Designing a minibinder against Gar1

The target was the H/ACA RNA-protein complex protein Gar1 from Acidianus.

Target sequence: MTKINTFYLGTFYKQVLEDKWLIKASRDVDYTRHDPIGRIVLDSKGNRVGKVIDVIGNVQNPYALVIPITPSPPKGELYVEFPQRSKKVRRDRR

Starting binder: GVDEIIEVAKEGIRRAYANDPEEAKKAIKRIESFAKKNPEKFLEIYNEVIGGSSYYLFRRESSGSSSKSIMAVMYVNLDDAIEKAEKQQ

Predicted structure:
């Protein structure tokens, strides 16, 4: 169990526009529960590979649009990093 | 006419796959071949996919999705729909 809050984003699907990646989930994911916009994308090894700038599509087939940090599209499953909760956040949770 | 819609679709594909010319080339060939053989079905698919209204479901109010990003996804979905329809023939 890690101290980093990460949530499944999807896998690389296609390059789109000038230099962006379209990420498609291969299993159920609820982006409204854990909004990935603005979050750092991690590969399966924990390397930072991009940043989510948008979520587009219908509820049954959503895509994440990612600006790459690395020169090649990542392989395997991708995740987004969420900030670790502060002590104040824990105190406010009931 | 269908010919005008084919050219619009090809331009949308070129913009969506701007950084992936091999994917653009494949998608354009699929669209041209399918639309030439099945012009009425092509128009049906085009209107359903490009005319759909559900692509804004996760857009945050203040952050807004760019129109270029939304259009790119719509044309990726058109390419997928044409490929699927082509395989069903």
């Amino acid at each position: 169990m890690t101290k980093i809050n990460t949530f499944y984003l999807g896998t690389f699907y296609k390059q789109v526009l000038e230099d962006k990646w379209l990420i498609k989930a291969s299993r159920d994911v609820d982006y409204t529960r854990h909004d990935p916009i603005g979050r750092i994308v991690l590969d399966s090894k924990g390397n930072r590979v991009g940043k989510v700038i948008d979520v587009i599509g219908n509820v049954q087939n959503p895509y994440a649009l990612v600006i790459p940090i690395t020169p090649s599209p990542p392989k395997g499953e991708l995740y987004v990093e969420f900030p670790q909760r502060s002590k104040k956040v824990r105190r406010d949770r009931r | 006419g269908v010919d005008e819609i084919i050219e619009v679709a090809k331009e949308g594909i070129r913009r969506a796959y701007a950084n992936d010319p091999e994917e653009a080339k494949k998608a354009i060939k699929r669209i041209e071949s399918f639309a030439k053989k099945n012009p009425e079905k092509f128009l049906e698919i085009y209107n359903e996919v490009i005319g759909g209204s559900s692509y804004y479901l996760f857009r945050r109010e203040s952050s807004g999705s760019s129109s270029k990003s939304i259009m790119a996804v719509m044309y990726v979905n058109l390419d997928d729909a044409i490929e699927k329809a082509e395989k069903q023939q």

All structures and effects on binding described here were computed rather than measured, so they may be mistaken.

1. The first mutant swapped three binder residues, A16K, F58V and N77Q, and ranked far lower than the starting design, which remained the baseline. In that baseline, A16 made a backbone hydrogen bond with target L17, F58 lay against target T32 and V55, and N77 hydrogen-bonded to target Y63. The mutant could not be placed reliably on the target, so its new contacts were unknown. Shrinking the ring at 58 may have cost nonpolar contact, but no swap could be singled out.

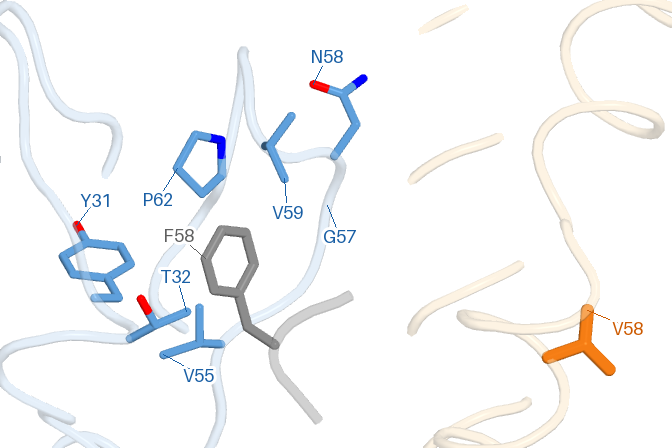
F58V near target T32 and V55, with the mutant overlaid on the baseline pose, the old side chain gray, the new one orange and target residues blue. Here and below, any dashes link polar atoms that lie close in one sampled model; the text counts only contacts that most of the models share.

2. L57A, V76I and D79E were together predicted to impair binding, and the baseline stood. L57 had rested on target N58 and V59, V76 on target L22, and D79 had formed a salt bridge with target K14. Two swaps were chemically mild, while alanine removed most of a side chain. With the mutant's position uncertain, their effects could not be separated.

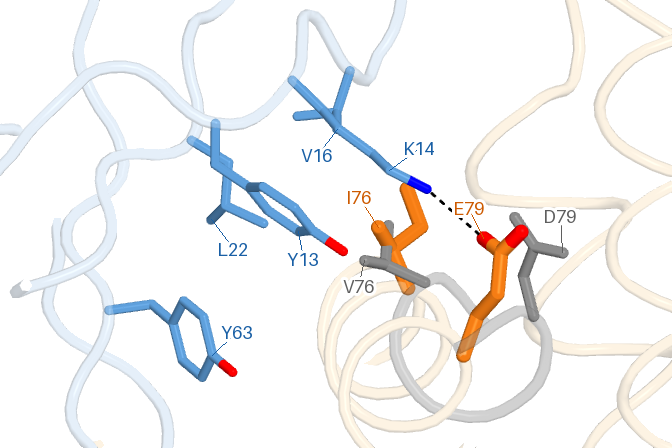
V76I and D79E beside target K14, V16 and L22.

3. With S54P, V73W and D79N, predicted affinity decreased sharply, and no dependable pose emerged. V73, in binder helix 4, had sat among target L22, I56 and Y63, where tryptophan may have been too bulky. Asparagine removed the charge that paired with target K14, and proline could have disturbed helix 3, where S54 only grazed target N58.

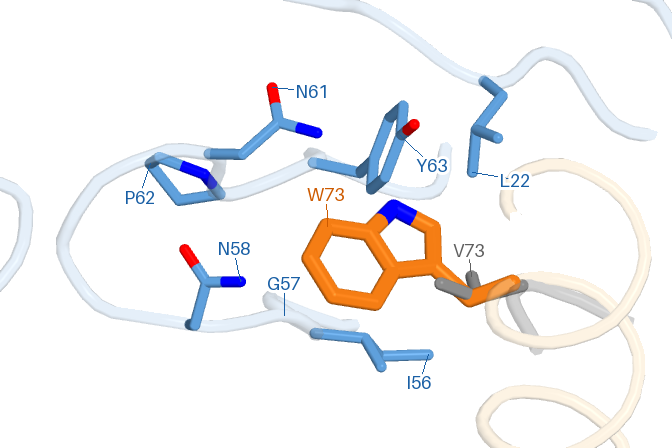
V73W near target L22, I56 and Y63, overlaid on the baseline pose.

4. The modelled interaction got much weaker with D20E, E23D and F58D. Loop residue D20 had only brushed target Q15, but E23 had a salt bridge with target K14, which a shorter acid might not reach. F58D put a charge where a ring had covered target T32 and V55. Both explanations were conjectures, as the binder's placement was unresolved.

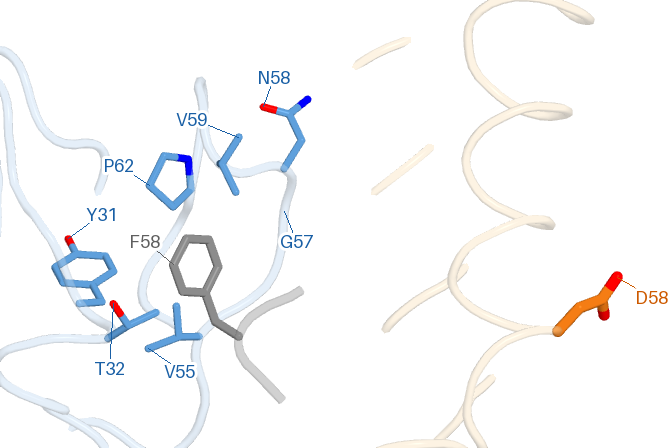
F58D near target T32 and V55, overlaid on the baseline pose.

5. The combination R15G, Y55L and V76M was predicted to be very damaging, and it gave no trustworthy complex. R15 had scarcely met target L17, and V76 had touched target L22. Y55 had hydrogen-bonded to target G57 through its backbone, which leucine could also do. The old contacts therefore explained little, though glycine may have loosened helix 1.

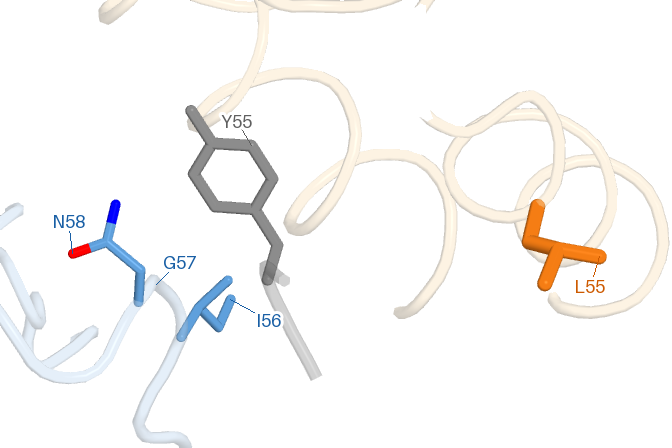
Y55L beside target G57 and N58, overlaid on the baseline pose.

6. A mutant carrying D20G, R59Y and D80S ranked far below the baseline. D20 and R59 had been at the margins of target Q15 and V55, respectively, whereas D80 hydrogen-bonded to target Y13. Serine is shorter and uncharged and may have lost that bond, but the modelled pose was too uncertain to tell.

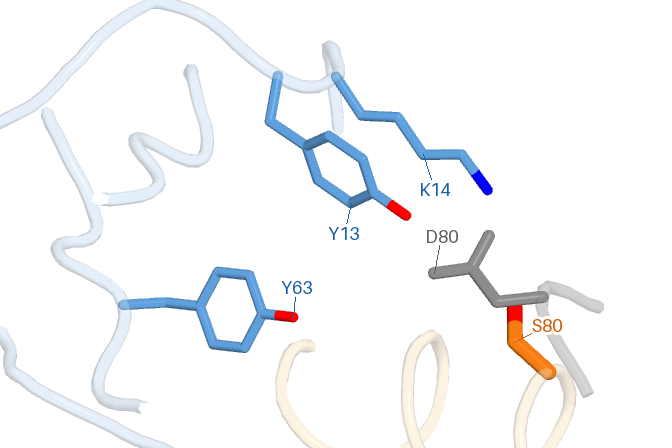
D80S near target Y13, K14 and Y63.

7. N19D, L57F and I70D were predicted to impair binding severely, leaving the starting design as the baseline. N19 had hydrogen-bonded to the backbone of target L17 and E18, L57 had leaned on target N58 and V59, and I70 had lightly touched target I56. No reliable pose showed what replaced these contacts. A charge beside the nonpolar I56 was one possible cost.

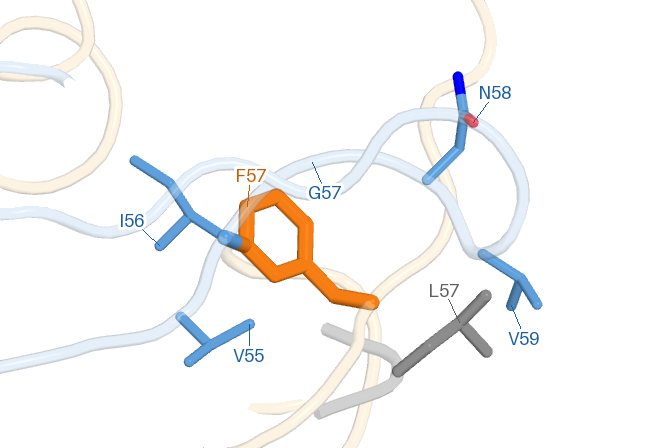
L57F next to target N58 and V59.

8. With Y17F, S69D and K84R, predicted affinity increased greatly, and this mutant became the baseline. Y17 had touched and hydrogen-bonded to target K14; F17 gave up the bond but lay against both K14 and target V16, a nonpolar neighbor suited to a plain ring. D69 settled against target L17, which S69 had only skimmed. R84 came near target K24, a pairing of like charges that hardly explained a gain.

The whole binder also shifted. E23 lay closer along target K14, E48 gained a backbone hydrogen bond to target N58, and Y56 met target V55. Meanwhile A18 left target L17, and N19 lost its hydrogen bonds to the target backbone. The benefit may have come from this new seating, and no single swap could claim it.

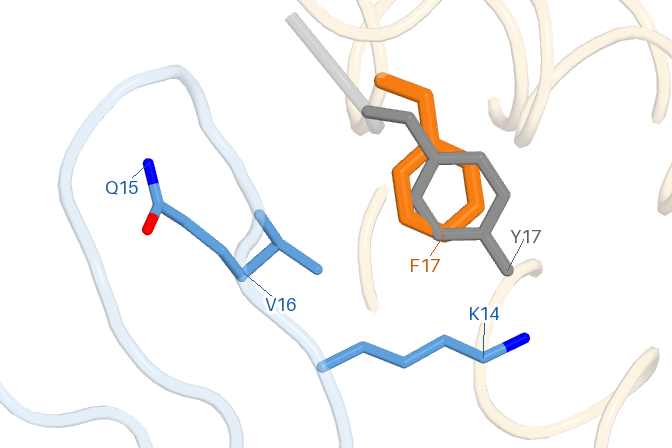
Y17F beside target K14, Q15 and V16.

9. R15Y, E48N and D80F made the modelled interaction much weaker than that of the new baseline, and the pose became unreliable. R15 was peripheral, and E48 had the backbone hydrogen bond to target N58. D80 now hydrogen-bonded to target Y13 and Y63 and formed a salt bridge with target K24. Phenylalanine can supply neither kind of bond, making it a plausible source of the loss.

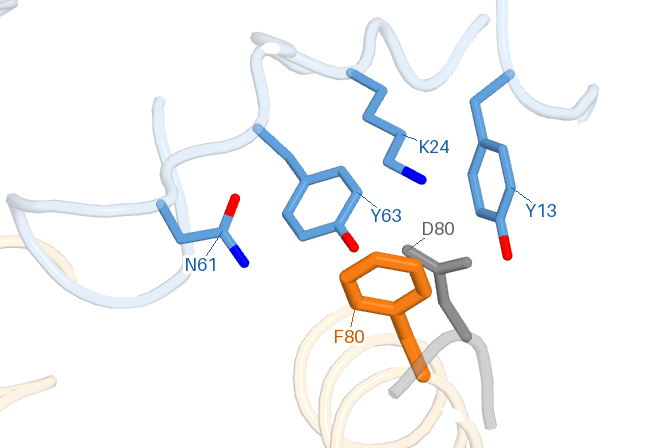
D80F among target Y13, K24 and Y63.

10. The swaps E23K, I70F and E83P were predicted to be highly damaging. Lysine reversed the charge that had paired with target K14, and phenylalanine added bulk where I70 fitted against target D54 and I56. E83 had hardly contacted target Y13, but proline there could have bent helix 4. Without a credible pose, each remained only a possibility.

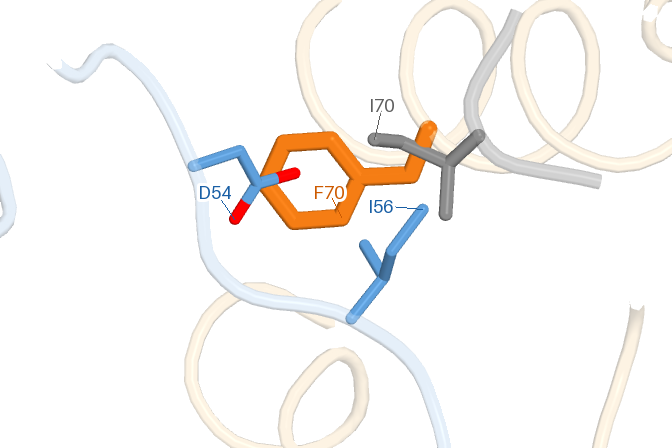
I70F beside target D54 and I56.

11. A16S, F17Q and N77H ranked much lower, with no settled placement on the target. Serine could in principle keep the backbone bond from A16 to target L17. Glutamine, however, replaced the ring that covered target K14 and V16, perhaps leaving that surface poorly matched. How histidine would meet target Y63, the neighbor of N77, was unclear.

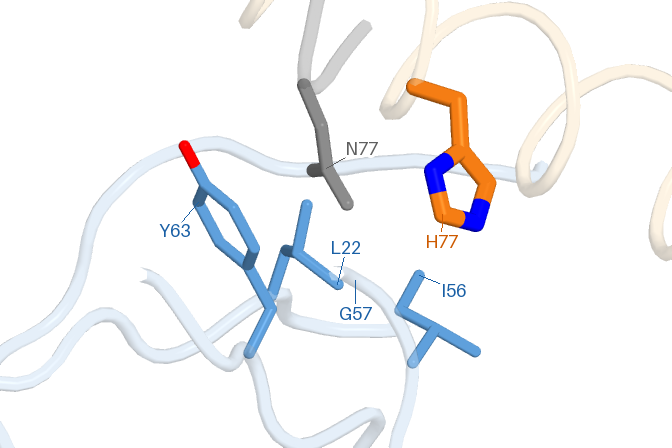
N77H near target L22, I56 and Y63.

12. Predicted affinity fell steeply with Y55L, D69I and D79W. In this baseline Y55 only grazed target G57 and N58, D79 only grazed target K14, and D69 rested on target L17. Isoleucine would seem a reasonable partner for leucine, so the old contacts did not account for the result, and the new ones could not be determined.

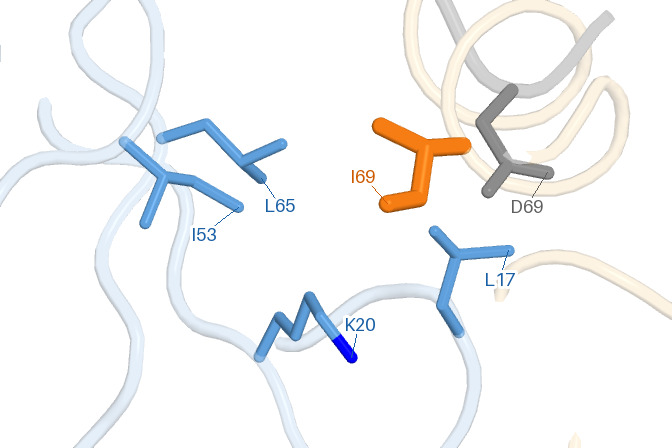
D69I near target L17, I53 and L65.

13. E23R, L57M and E83R were predicted to weaken binding greatly, and the binder found no well-defined position. L57 no longer had a lasting target contact, and E83 was at the edge of target Y13. E23R put a positive charge opposite target K14. Every replacement of E23 so far had accompanied a large loss, suggesting that both its charge and its reach mattered.

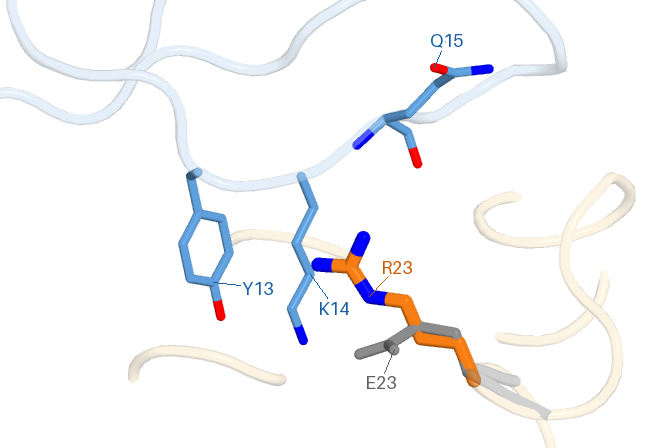
E23R near target K14, overlaid on the baseline pose.

14. With V73I, N77P and D80E, the modelled interaction got far weaker. Locally, much survived: I73 touched target V16, L17, I56 and L65, though no longer L22; P77 touched target I56 and Y63; and E80 kept the salt bridge to target K24 and the hydrogen bond to Y63. However, the hydrogen bond to target Y13 disappeared, as did that from S65 to target D54. Proline may also have strained helix 4.

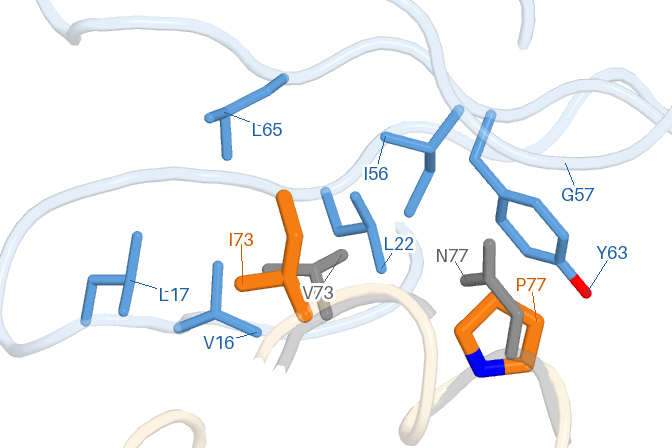
V73I and N77P against target V16, L17, L22, I56 and Y63.

15. The mutant with A16F, S54G and D79S ranked lower than the baseline. F16 kept the backbone bond to target L17 and spread across target V16, L17, L22 and I56, while G54 and S79 made little or no contact. The binder shifted: D20 gained a salt bridge with target K14, but E23 no longer lay along that lysine and E48 lost its bond to target N58. Added nonpolar contact did not guarantee a better prediction.

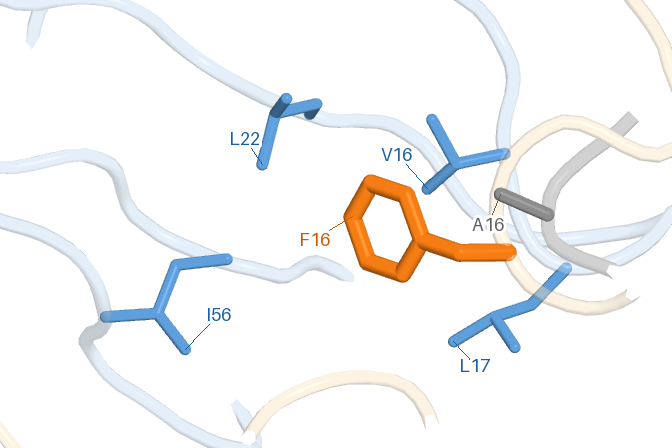
A16F against target V16, L17, L22 and I56.

16. E23K, S54A and R59Q were predicted to be strongly damaging. None of the new residues held a persistent target contact. The salt bridges from E23 to target K14 and from R59 to target D35 were both gone, and V76 came away from target L22. Losing these charge pairs was a likely cause, since S54 had contributed little contact.

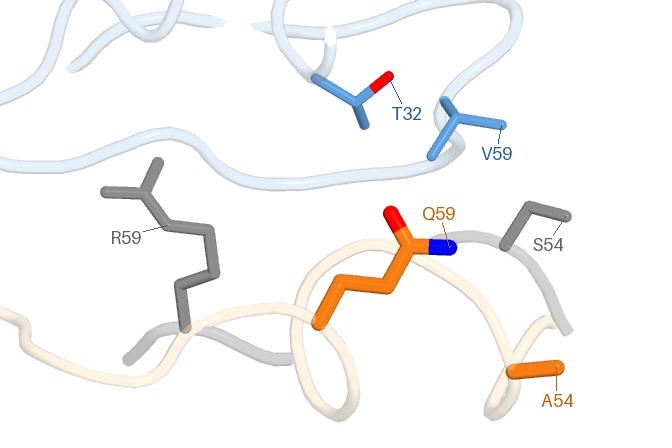
R59Q and S54A near target T32 and V59, with the baseline binder overlaid on the mutant's pose.

17. Predicted affinity decreased greatly with V73F, N77L and D80E. F73 reached target V16 and L65 but left L22, and L77 touched target I56 as well as Y63. E80 again lacked the hydrogen bond to target Y13. Elsewhere, I70 lost target D54 and I56, and E48 lost target N58. As in mutant 14, larger residues at 73 and 80 may have disturbed the fit of helix 4.

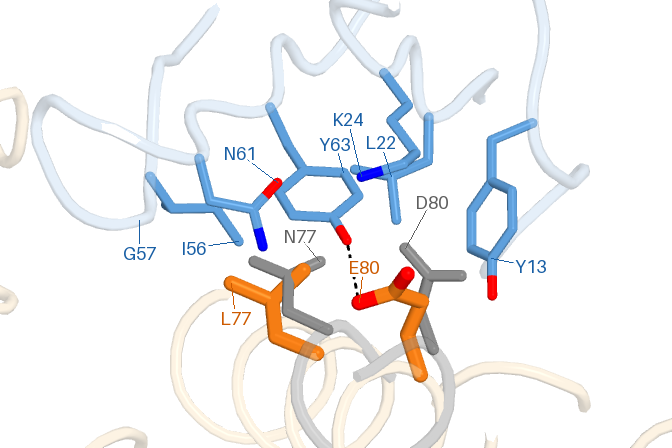
D80E and N77L near target Y13, K24, I56 and Y63.

18. N19Q, E48D and I70N were predicted to impair binding, so the baseline held. Q19 added a hydrogen bond to target Q15, D48 kept the backbone bond to target N58, and N70 hydrogen-bonded to target D54 while still touching I56. F58 gained target Y31 and I37, but D80 no longer lay against target K24. The new bonds may not have repaid placing a polar group beside I56.

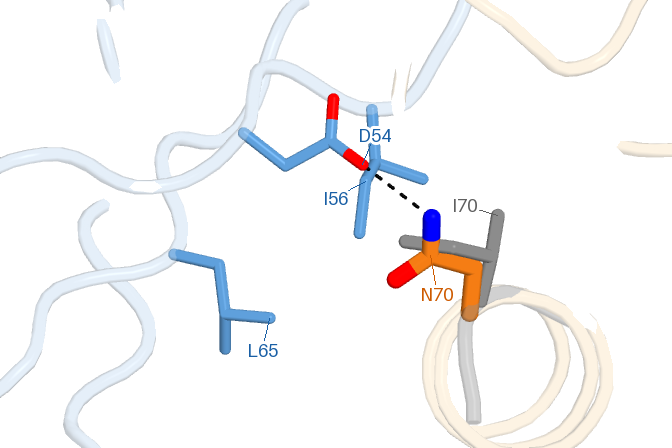
I70N beside target D54, I56 and L65.

19. N19D, I45L and N77L were predicted to improve binding, and all were carried into a new baseline. D19 touched target E18 as N19 had, position 45 still made no stable target contact, and E48 lost its bond to target N58. The clearest gain was at 77, where asparagine had touched only target Y63 and leucine reached L22 and I56 too. Better nonpolar contact was thus a plausible cause, though not an isolated one. N19D and N77L had appeared in mutants 7 and 17, respectively, so a low-ranking mutant did not condemn each of its swaps.

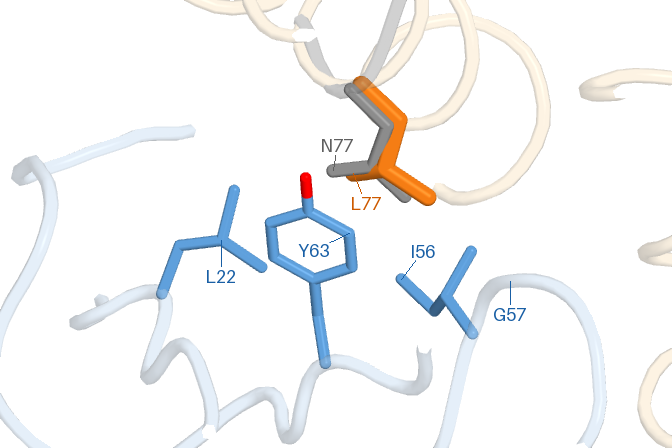
N77L against target L22, I56 and Y63.

Mutant 19 was the best design overall and ranked far higher than the start, with a confidently predicted interface. It carried Y17F, N19D, I45L, S69D, N77L and K84R.

Final binder: GVDEIIEVAKEGIRRAFADDPEEAKKAIKRIESFAKKNPEKFLELYNEVIGGSSYYLFRRESSGSSSKDIMAVMYVLLDDAIERAEKQQ

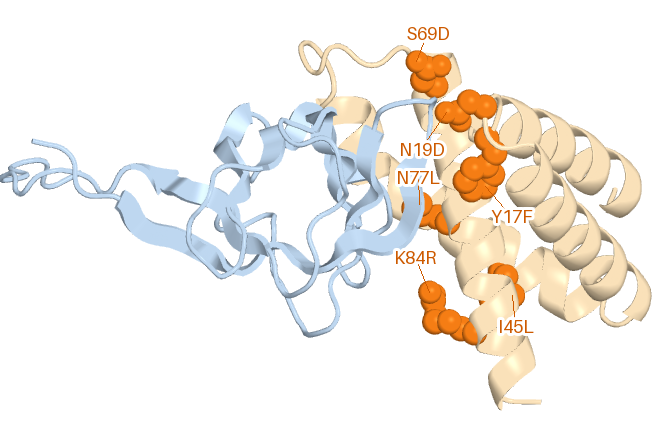
The final complex, with the target pale blue, the binder pale orange and side chains that differ from the start as orange spheres.

The predictions favored a binder that covered the nonpolar strand surface of target V16, L22, I56 and Y63, along with the adjacent L17. Helix 4 did this with aliphatic side chains at I70, V73, M74, V76 and L77, with leucine reaching more of the surface than asparagine at 77. Nearby, F17 laid a ring against target K14 and V16, and A16 bonded to the backbone of target L17. From helix 3, Y55 and Y56 covered the region of target T32, V55 and V59.

Around this core, the predictions favored matched polar partners: glutamate at 23 for target K14, aspartate at 80 for target Y13, K24 and Y63, and arginine at 59 for target D35. Binder R60, S63 and S65 engaged target D54, although they were never varied.

The changes to avoid, going by the predictions, were a positive charge at 23, larger residues at 73, polar or aromatic residues at 70, replacement of D80, and proline or glycine in the helices. Because swaps always came in threes, these were recurring patterns rather than the effects of single residues.